The target is dynein light chain roadblock from Rhabditida, a small accessory subunit of the dynein motor. The site spans a helix, a largely hydrophobic stretch of beta sheet and nearby loops, with charged residues around it.

Target sequence: MADVEETIKRIQAQKGVVGVIVMDSLGRAIRSTLDEEATNQHSTLLQQLCDKTRGVIRELDASNDLTFVRIRTKKNEIMIVPDRDYLLAVFENLAS

The binder starts as this antibody Fv: VH: EVTLKESGPALVKPTQTLTLTCTFSGFSLSSFLLIVGWIRQPPGKALEWLANINSSDGKRYNPSLKNRLTISKDTSKNQVVLTMTNMDPVDTATYYCARLFMGALDVWGQGTMVTVSS VL: DIQMTQSPSSLSASVGDRVTITCLASEDIMGMLAWYQQKPGKAPKLLIYAAHWFDSGVPSRFSGSGSGTDYTLTISSLQPEDFATYYCQQTLTPPYTFGGGTKVEIK

Structure prediction before any mutation:
Amino acid sequence: MADVEETIKRIQAQKGVVGVIVMDSLGRAIRSTLDEEATNQHSTLLQQLCDKTRGVIRELDASNDLTFVRIRTKKNEIMIVPDRDYLLAVFENLAS
Amino acid sequence: EVTLKESGPALVKPTQTLTLTCTFSGFSLSSFLLIVGWIRQPPGKALEWLANINSSDGKRYNPSLKNRLTISKDTSKNQVVLTMTNMDPVDTATYYCARLFMGALDVWGQGTMVTVSS
Amino acid sequence: DIQMTQSPSSLSASVGDRVTITCLASEDIMGMLAWYQQKPGKAPKLLIYAAHWFDSGVPSRFSGSGSGTDYTLTISSLQPEDFATYYCQQTLTPPYTFGGGTKVEIK
């Protein structure tokens, strides 16, 4: 828990980062810098996305493994980093 | 305070196997997103990545050296061990262990100089 | 393997100068780039990762930018303690290759 809190602090301090969520394998938020409603909505959807992405990668090549997912939208970028049974999600505004 | 320290022989003869131990404190390999790796630097030359190991025993090796490298861990002792077989004088370098965070080497050991000569 | 080409290999500068170091990757590294500072006889120290995120305690005069294959480390006003060798490293895919280094010397 202390190491997760330290990780969130390191990343949230970066310019452009507007949110950080660490969630478990069930999509439950362990720690978040977003409000409760946004946290619950994003954590559930991103965990499901990461699980399906991992499954796709392993089905395409059983010797491969997912290391991260980067999603670029018109407004922002979302980076998802799995670590064992946990996920880190980072929300960054696109540079102006 | 996070620290890492390399230990092992300062002198190795050609063809021998090098064994280096990294002992660290202030974090555990079970910590979130933390990985331990090995890097070397020949005198006056650039850095070269060797190997990484994570908490789930996931290992990655520099492909040019993978037949010579073995990385292992002892999580209870906060230790990571690198072995490198068939040492040659060109392998003379300072060897570092370091912690990785988000792919980057955020804390380095002081390094240990390994000389390979007859 | 992804080759990392740093330029210049060395430069001389005065305290207060603006210094720019470039790192070119042989293929798109998707912003997965770190910058390190190394002083003689010492281990490297992380400055920047993910191309533009700062390591803790790094002075604000350091900045990283770039995308794709082209990345830049800038020191906005060089200080005496900044005379060192700087390395970039791609962190996308093994082998995690380093640039050849840029030595920054006092003029």

Heavy and light chain residues carry the prefixes H: and L:, target residues carry none, and numbering is sequential along each chain. Every structure, gain and loss described here is a computational estimate, not a measurement. Each candidate is made from the best design so far, called the parent.

The first candidate changes S to Q at position H:31 and F to Y at H:32. H:S31 touches D3 and makes a backbone hydrogen bond to R84, while H:F32 nestles among V4, T7, V22, D83, Y86 and L88. Calculations indicate that the pair strongly disfavors complex formation. No reliable binding arrangement emerges. Tyrosine's hydroxyl may suit this mostly nonpolar pocket poorly, though either change could be responsible.

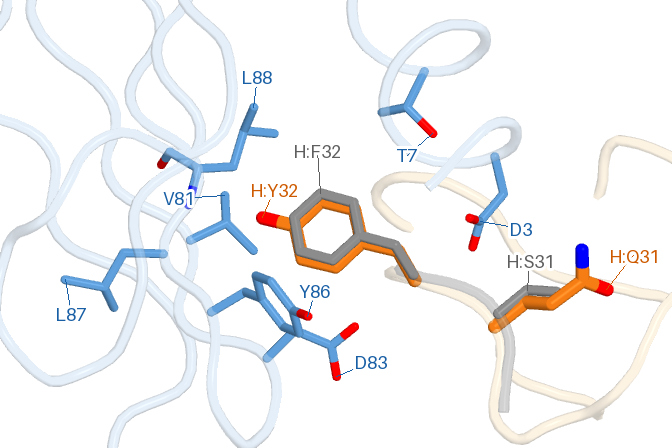
F to Y at H:32 and S to Q at H:31 near D3, D83 and Y86, with old side chains gray, new ones orange and target residues blue. Each close-up shows one of several predicted models, with close polar atoms joined by dashes; the text goes by what most predictions agree on, which may be fewer bonds.

Next come S to Y at position H:55, W to M at L:53 and L to I at L:92. H:S55 hydrogen-bonds to R84, and L:L92 touches F68. L:W53 lies against I11, Q14, V17, M79, V90 and E92, also hydrogen-bonding to E92. Predicted binding is greatly impaired, and the antibody cannot be placed with confidence. Methionine may lack the breadth to replace tryptophan.

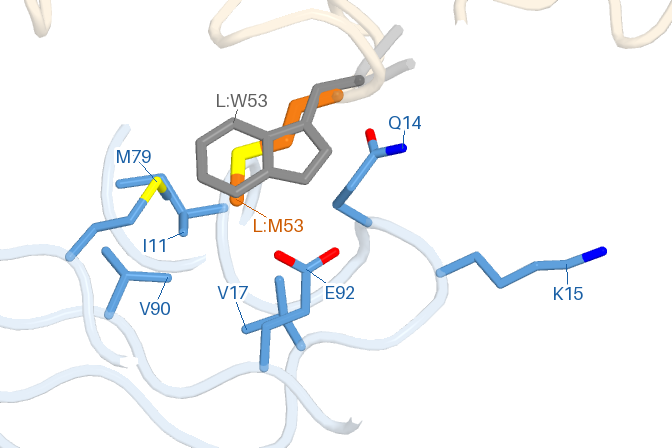
W to M at L:53, among I11, V17, M79 and E92.

Another candidate combines M to Q at position L:30, Y to A at L:49 and W to L at L:53. Besides the tryptophan's contacts, this involves L:M30's backbone hydrogen bond to R70 and framework residue L:Y49's faint contact with Q14. The result is a large loss in computed affinity, with no dependable structure. Leucine, like methionine, lacks tryptophan's flat ring and hydrogen-bond donor, which may contribute.

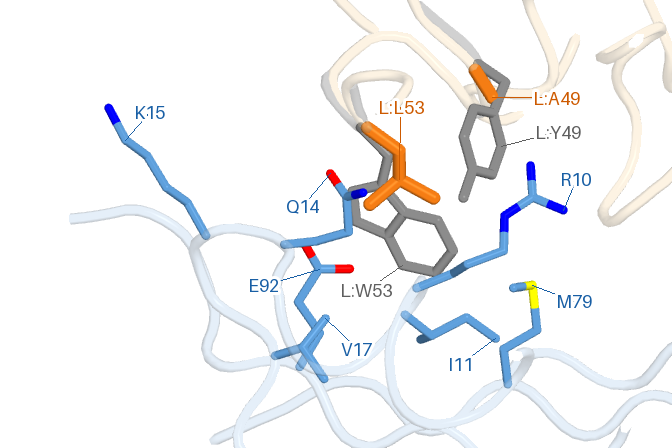
W to L at L:53 and Y to A at L:49, overlaid on the parent's pose near I11, Q14 and E92.

S to D at position H:31 and F to Y at H:32, the pair beside D3, now accompany F to L at H:101, whose ring rests on helix residues T7, R10 and I11. Modelled complex formation is strongly disfavored, and the contacts are uncertain. Aspartate could be repelled by D3, adding to any cost of altering the rings.

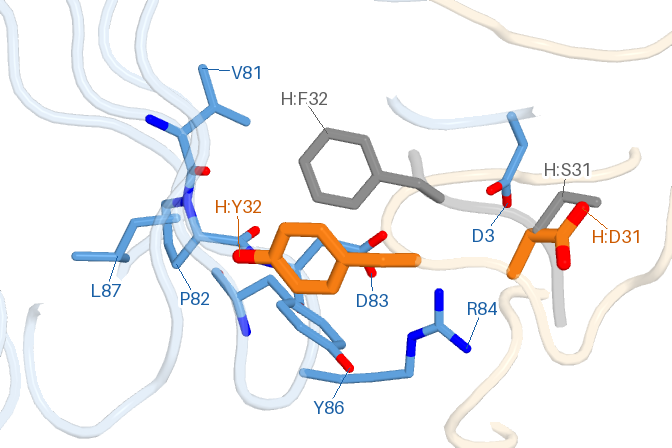
F to Y at H:32 and S to D at H:31, overlaid on the parent's pose near D3, D83 and R84.

Within CDR-H3, M to I at position H:102 is paired with D to E at H:106. The methionine contacts V81 and L88, and the aspartate forms a salt bridge with R10. Binding is predicted to be impaired. Glutamate keeps the bridge, but isoleucine only grazes M79 and L88, and H:S30 and H:S31 lose their backbone bonds to R84. Isoleucine's branch next to the backbone may fit the sheet poorly.

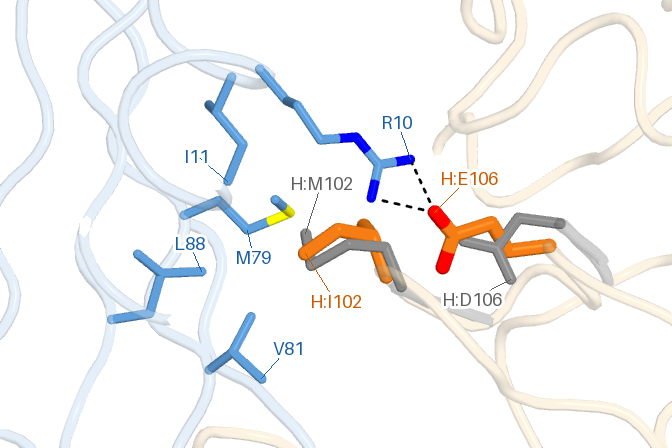
M to I at H:102 and D to E at H:106, with R10, M79, V81 and L88.

In CDR-L2, H to Y at position L:52 and W to E at L:53 replace two hydrogen-bond partners of E92. Computed affinity falls sharply, leaving no trustworthy arrangement. Plausibly, glutamate both uncovers the hydrophobic patch and repels E92.

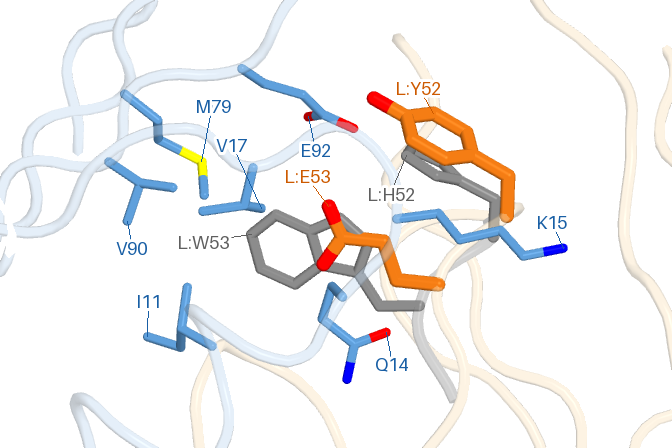
W to E at L:53 and H to Y at L:52, overlaid on the parent's pose near M79, V90 and E92.

The next changes are F to M at position H:101, which lies against the helix, and D to E at L:55, which pairs with R10. The calculations weigh heavily against complex formation and yield no firm contacts. Since glutamate preserves the charge, the lost ring is the likelier cause.

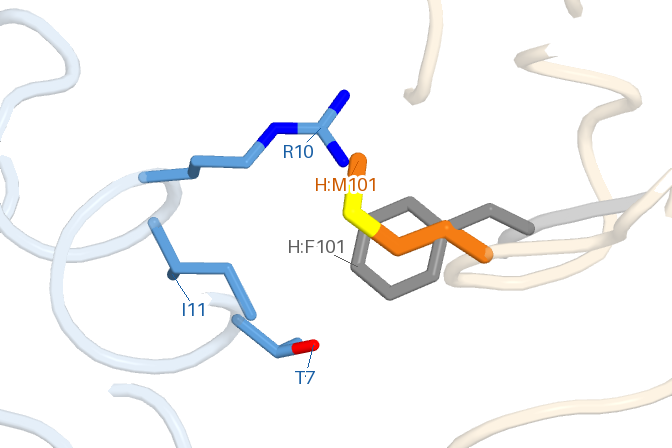
F to M at H:101, beside T7, R10 and I11.

F to L at both positions H:32 and H:101 alters the ring in the V22 pocket and the ring on the helix. Predicted binding is much poorer, without a settled pose. Leucine is still hydrophobic, so size and shape probably matter at one or both positions.

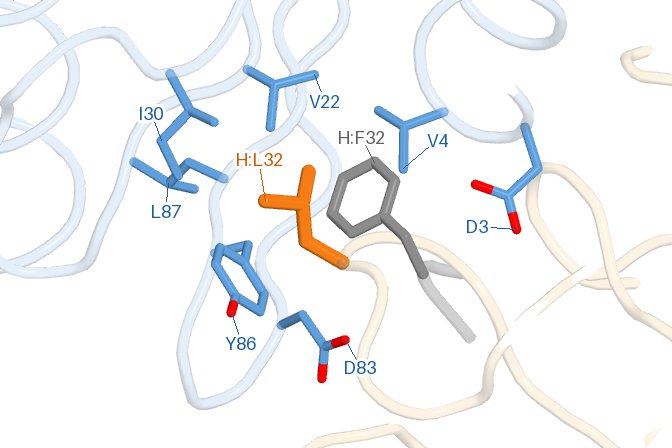
F to L at H:32, among V4, V22, D83 and Y86.

Still working from the starting design, a candidate takes L to A at position H:105 and F to L at L:54. H:L105 has no lasting target contact, and L:F54 makes a backbone hydrogen bond to Q14. Computed affinity rises, and this becomes the parent. The Q14 bond persists and H:A105 remains uninvolved. Elsewhere, L:M30 gains packing against F68, while H:S55 loses its packing against R84. These contacts do not clearly explain the gain.

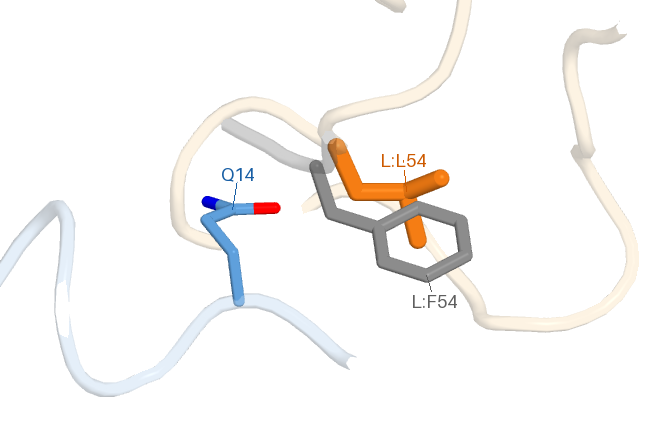
F to L at L:54, beside Q14.

M to V at position H:102 then joins L to V at L:92. In this parent, H:M102 only brushes I11, M79, V81 and L88, while L:L92 contacts F68. Calculations indicate that the pair disfavors complex formation. L:V92 retains F68 and H:L33 picks up V81, but H:V102 just skims M79. Valine, branched like isoleucine and shorter, may struggle to reach the sheet.

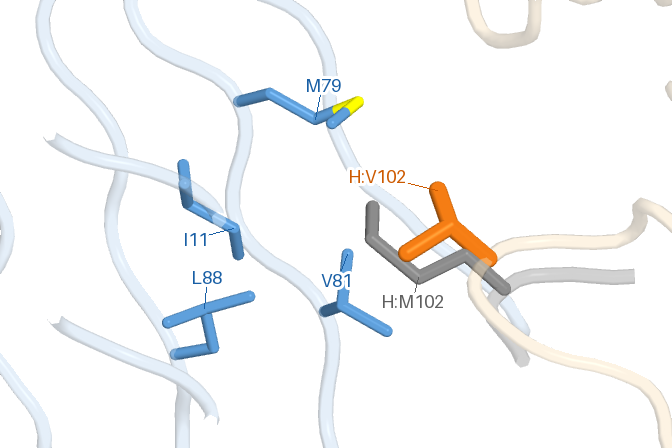
M to V at H:102, with I11, M79, V81 and L88.

F to M at position H:32 and F to Q at H:101 revisit the pocket and helix contacts. Modelled binding is severely impaired, with no credible placement. Flexible methionine and polar glutamine probably cannot reproduce the packing of two rigid rings.

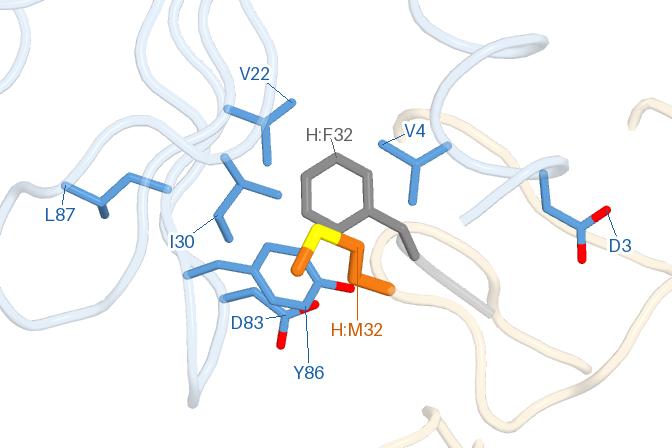
F to M at H:32, among V4, V22, D83 and Y86.

Next, M to L at position H:102, which lightly touches the sheet, comes with L to A at L:92, beside F68. The candidate gains predicted affinity and becomes the parent. H:L102 settles against V81, L:A92 still reaches F68, and H:S56 gains contact with R84, although L:H52 loses packing against E92. Leucine branches farther from the backbone than isoleucine or valine, which may suit this spot, but the alanine could also contribute.

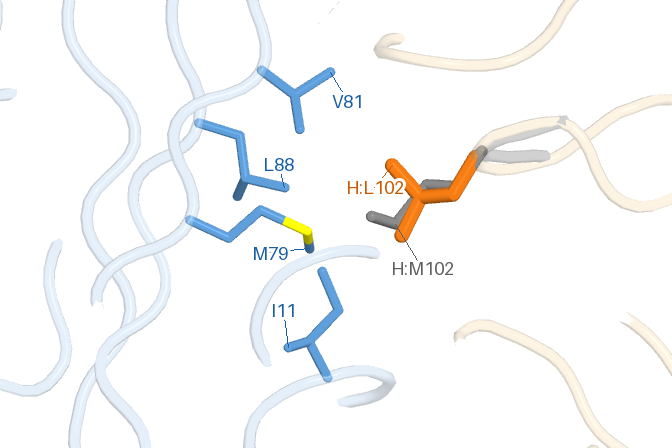
M to L at H:102, with I11, M79, V81 and L88.

D to Q at position H:106 and M to W at L:32 replace a salt-bridge partner of R10 and a neighbor of F68. Complex formation is calculated to be far less favorable, and the geometry is unresolved. Losing the charge, crowding F68, or both could explain it.

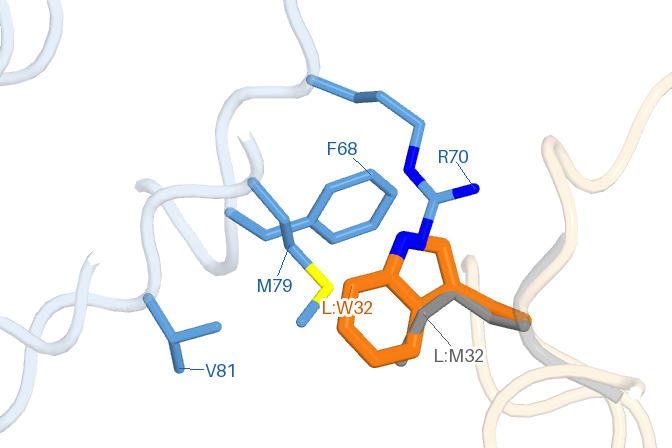
M to W at L:32, near F68, R70, M79 and V81.

Another candidate carries G to R at position H:58, G to M at H:103 and D to E at L:55. Neither glycine touches the target consistently, while the aspartate pairs with R10. Predicted binding is improved, and all three changes pass into the parent. H:R58 forms a salt bridge with D65, L:E55 retains R10, and H:M103 makes no stable contact. The added bridge is a plausible reason, though it is not tested alone. Glutamate appears tolerable at L:55, which strengthens the earlier suspicion about losing H:F101.

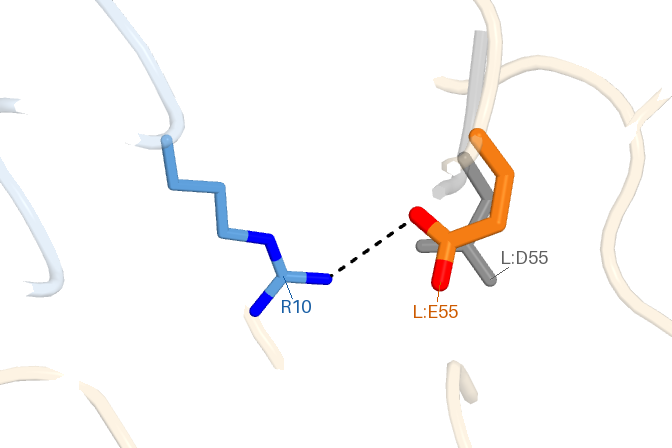
D to E at L:55, beside R10.

In CDR-H1, S to D at position H:30, F to V at H:32 and L to K at H:33 come together. The old residues make backbone hydrogen bonds to R84, D3 and D83 respectively, with H:F32 filling its pocket and H:L33 touching D83 and L88. Computed affinity drops steeply, so the parent stands. H:D30 and H:V32 make no persistent contact, H:K33 lies against Y86, and H:S31 and H:S55 lose their bonds to R84. H:S56 shifts to D85, and H:R58 approaches the like-charged R84. Removing hydrophobic anchors seems to let the heavy chain slip.

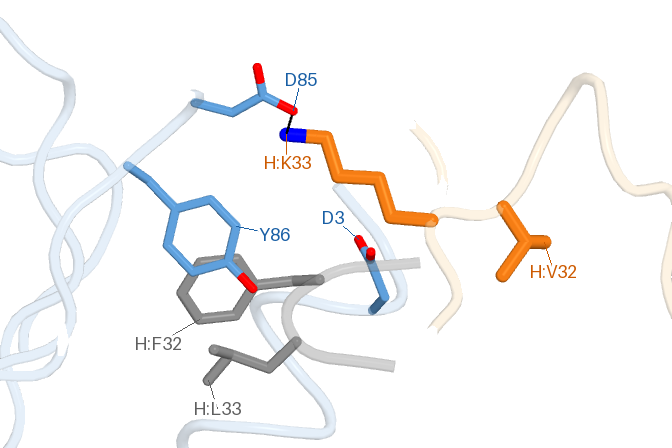
F to V at H:32 and L to K at H:33 near D3, D85 and Y86, with the parent overlaid on the new pose.

The best design therefore carries H:R58, H:L102, H:M103, H:A105, L:L54, L:E55 and L:A92. It is predicted to bind far better than the start, with a confidently modelled interface.

Its sequence is: VH: EVTLKESGPALVKPTQTLTLTCTFSGFSLSSFLLIVGWIRQPPGKALEWLANINSSDRKRYNPSLKNRLTISKDTSKNQVVLTMTNMDPVDTATYYCARLFLMAADVWGQGTMVTVSS VL: DIQMTQSPSSLSASVGDRVTITCLASEDIMGMLAWYQQKPGKAPKLLIYAAHWLESGVPSRFSGSGSGTDYTLTISSLQPEDFATYYCQQTATPPYTFGGGTKVEIK

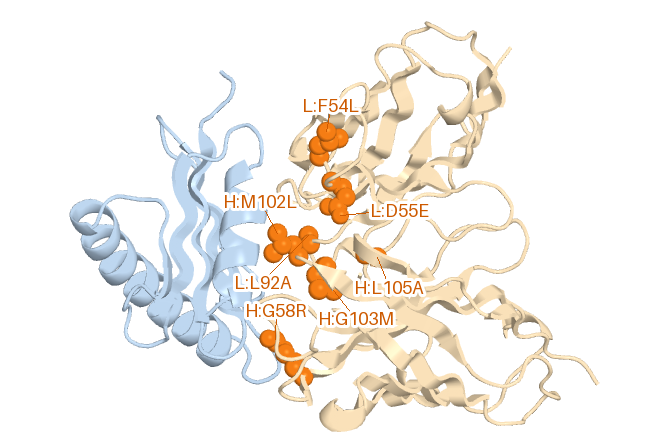
The final complex, with the target pale blue, the binder pale orange and side chains that differ from the start as orange spheres.

For this target, the predictions favor three aromatic anchors: H:F32 in the pocket by V22 and Y86, H:F101 on the helix, and L:W53 across the hydrophobic patch beside E92. Every candidate replacing one fares far worse, although none changes it alone. Around them, the favored design keeps acidic residues at H:106 and L:55 for R10, arginine at H:58 for D65, and CDR-H1's backbone bonds to D3, D83 and R84. Leucine suits H:33 and H:102 against the sheet, and modest nonpolar side chains at L:30, L:32 and L:92 suit F68. More tentatively, the predictions argue against branching next to the backbone at H:102, extra bulk at L:32, and smaller or more polar substitutes for the anchors.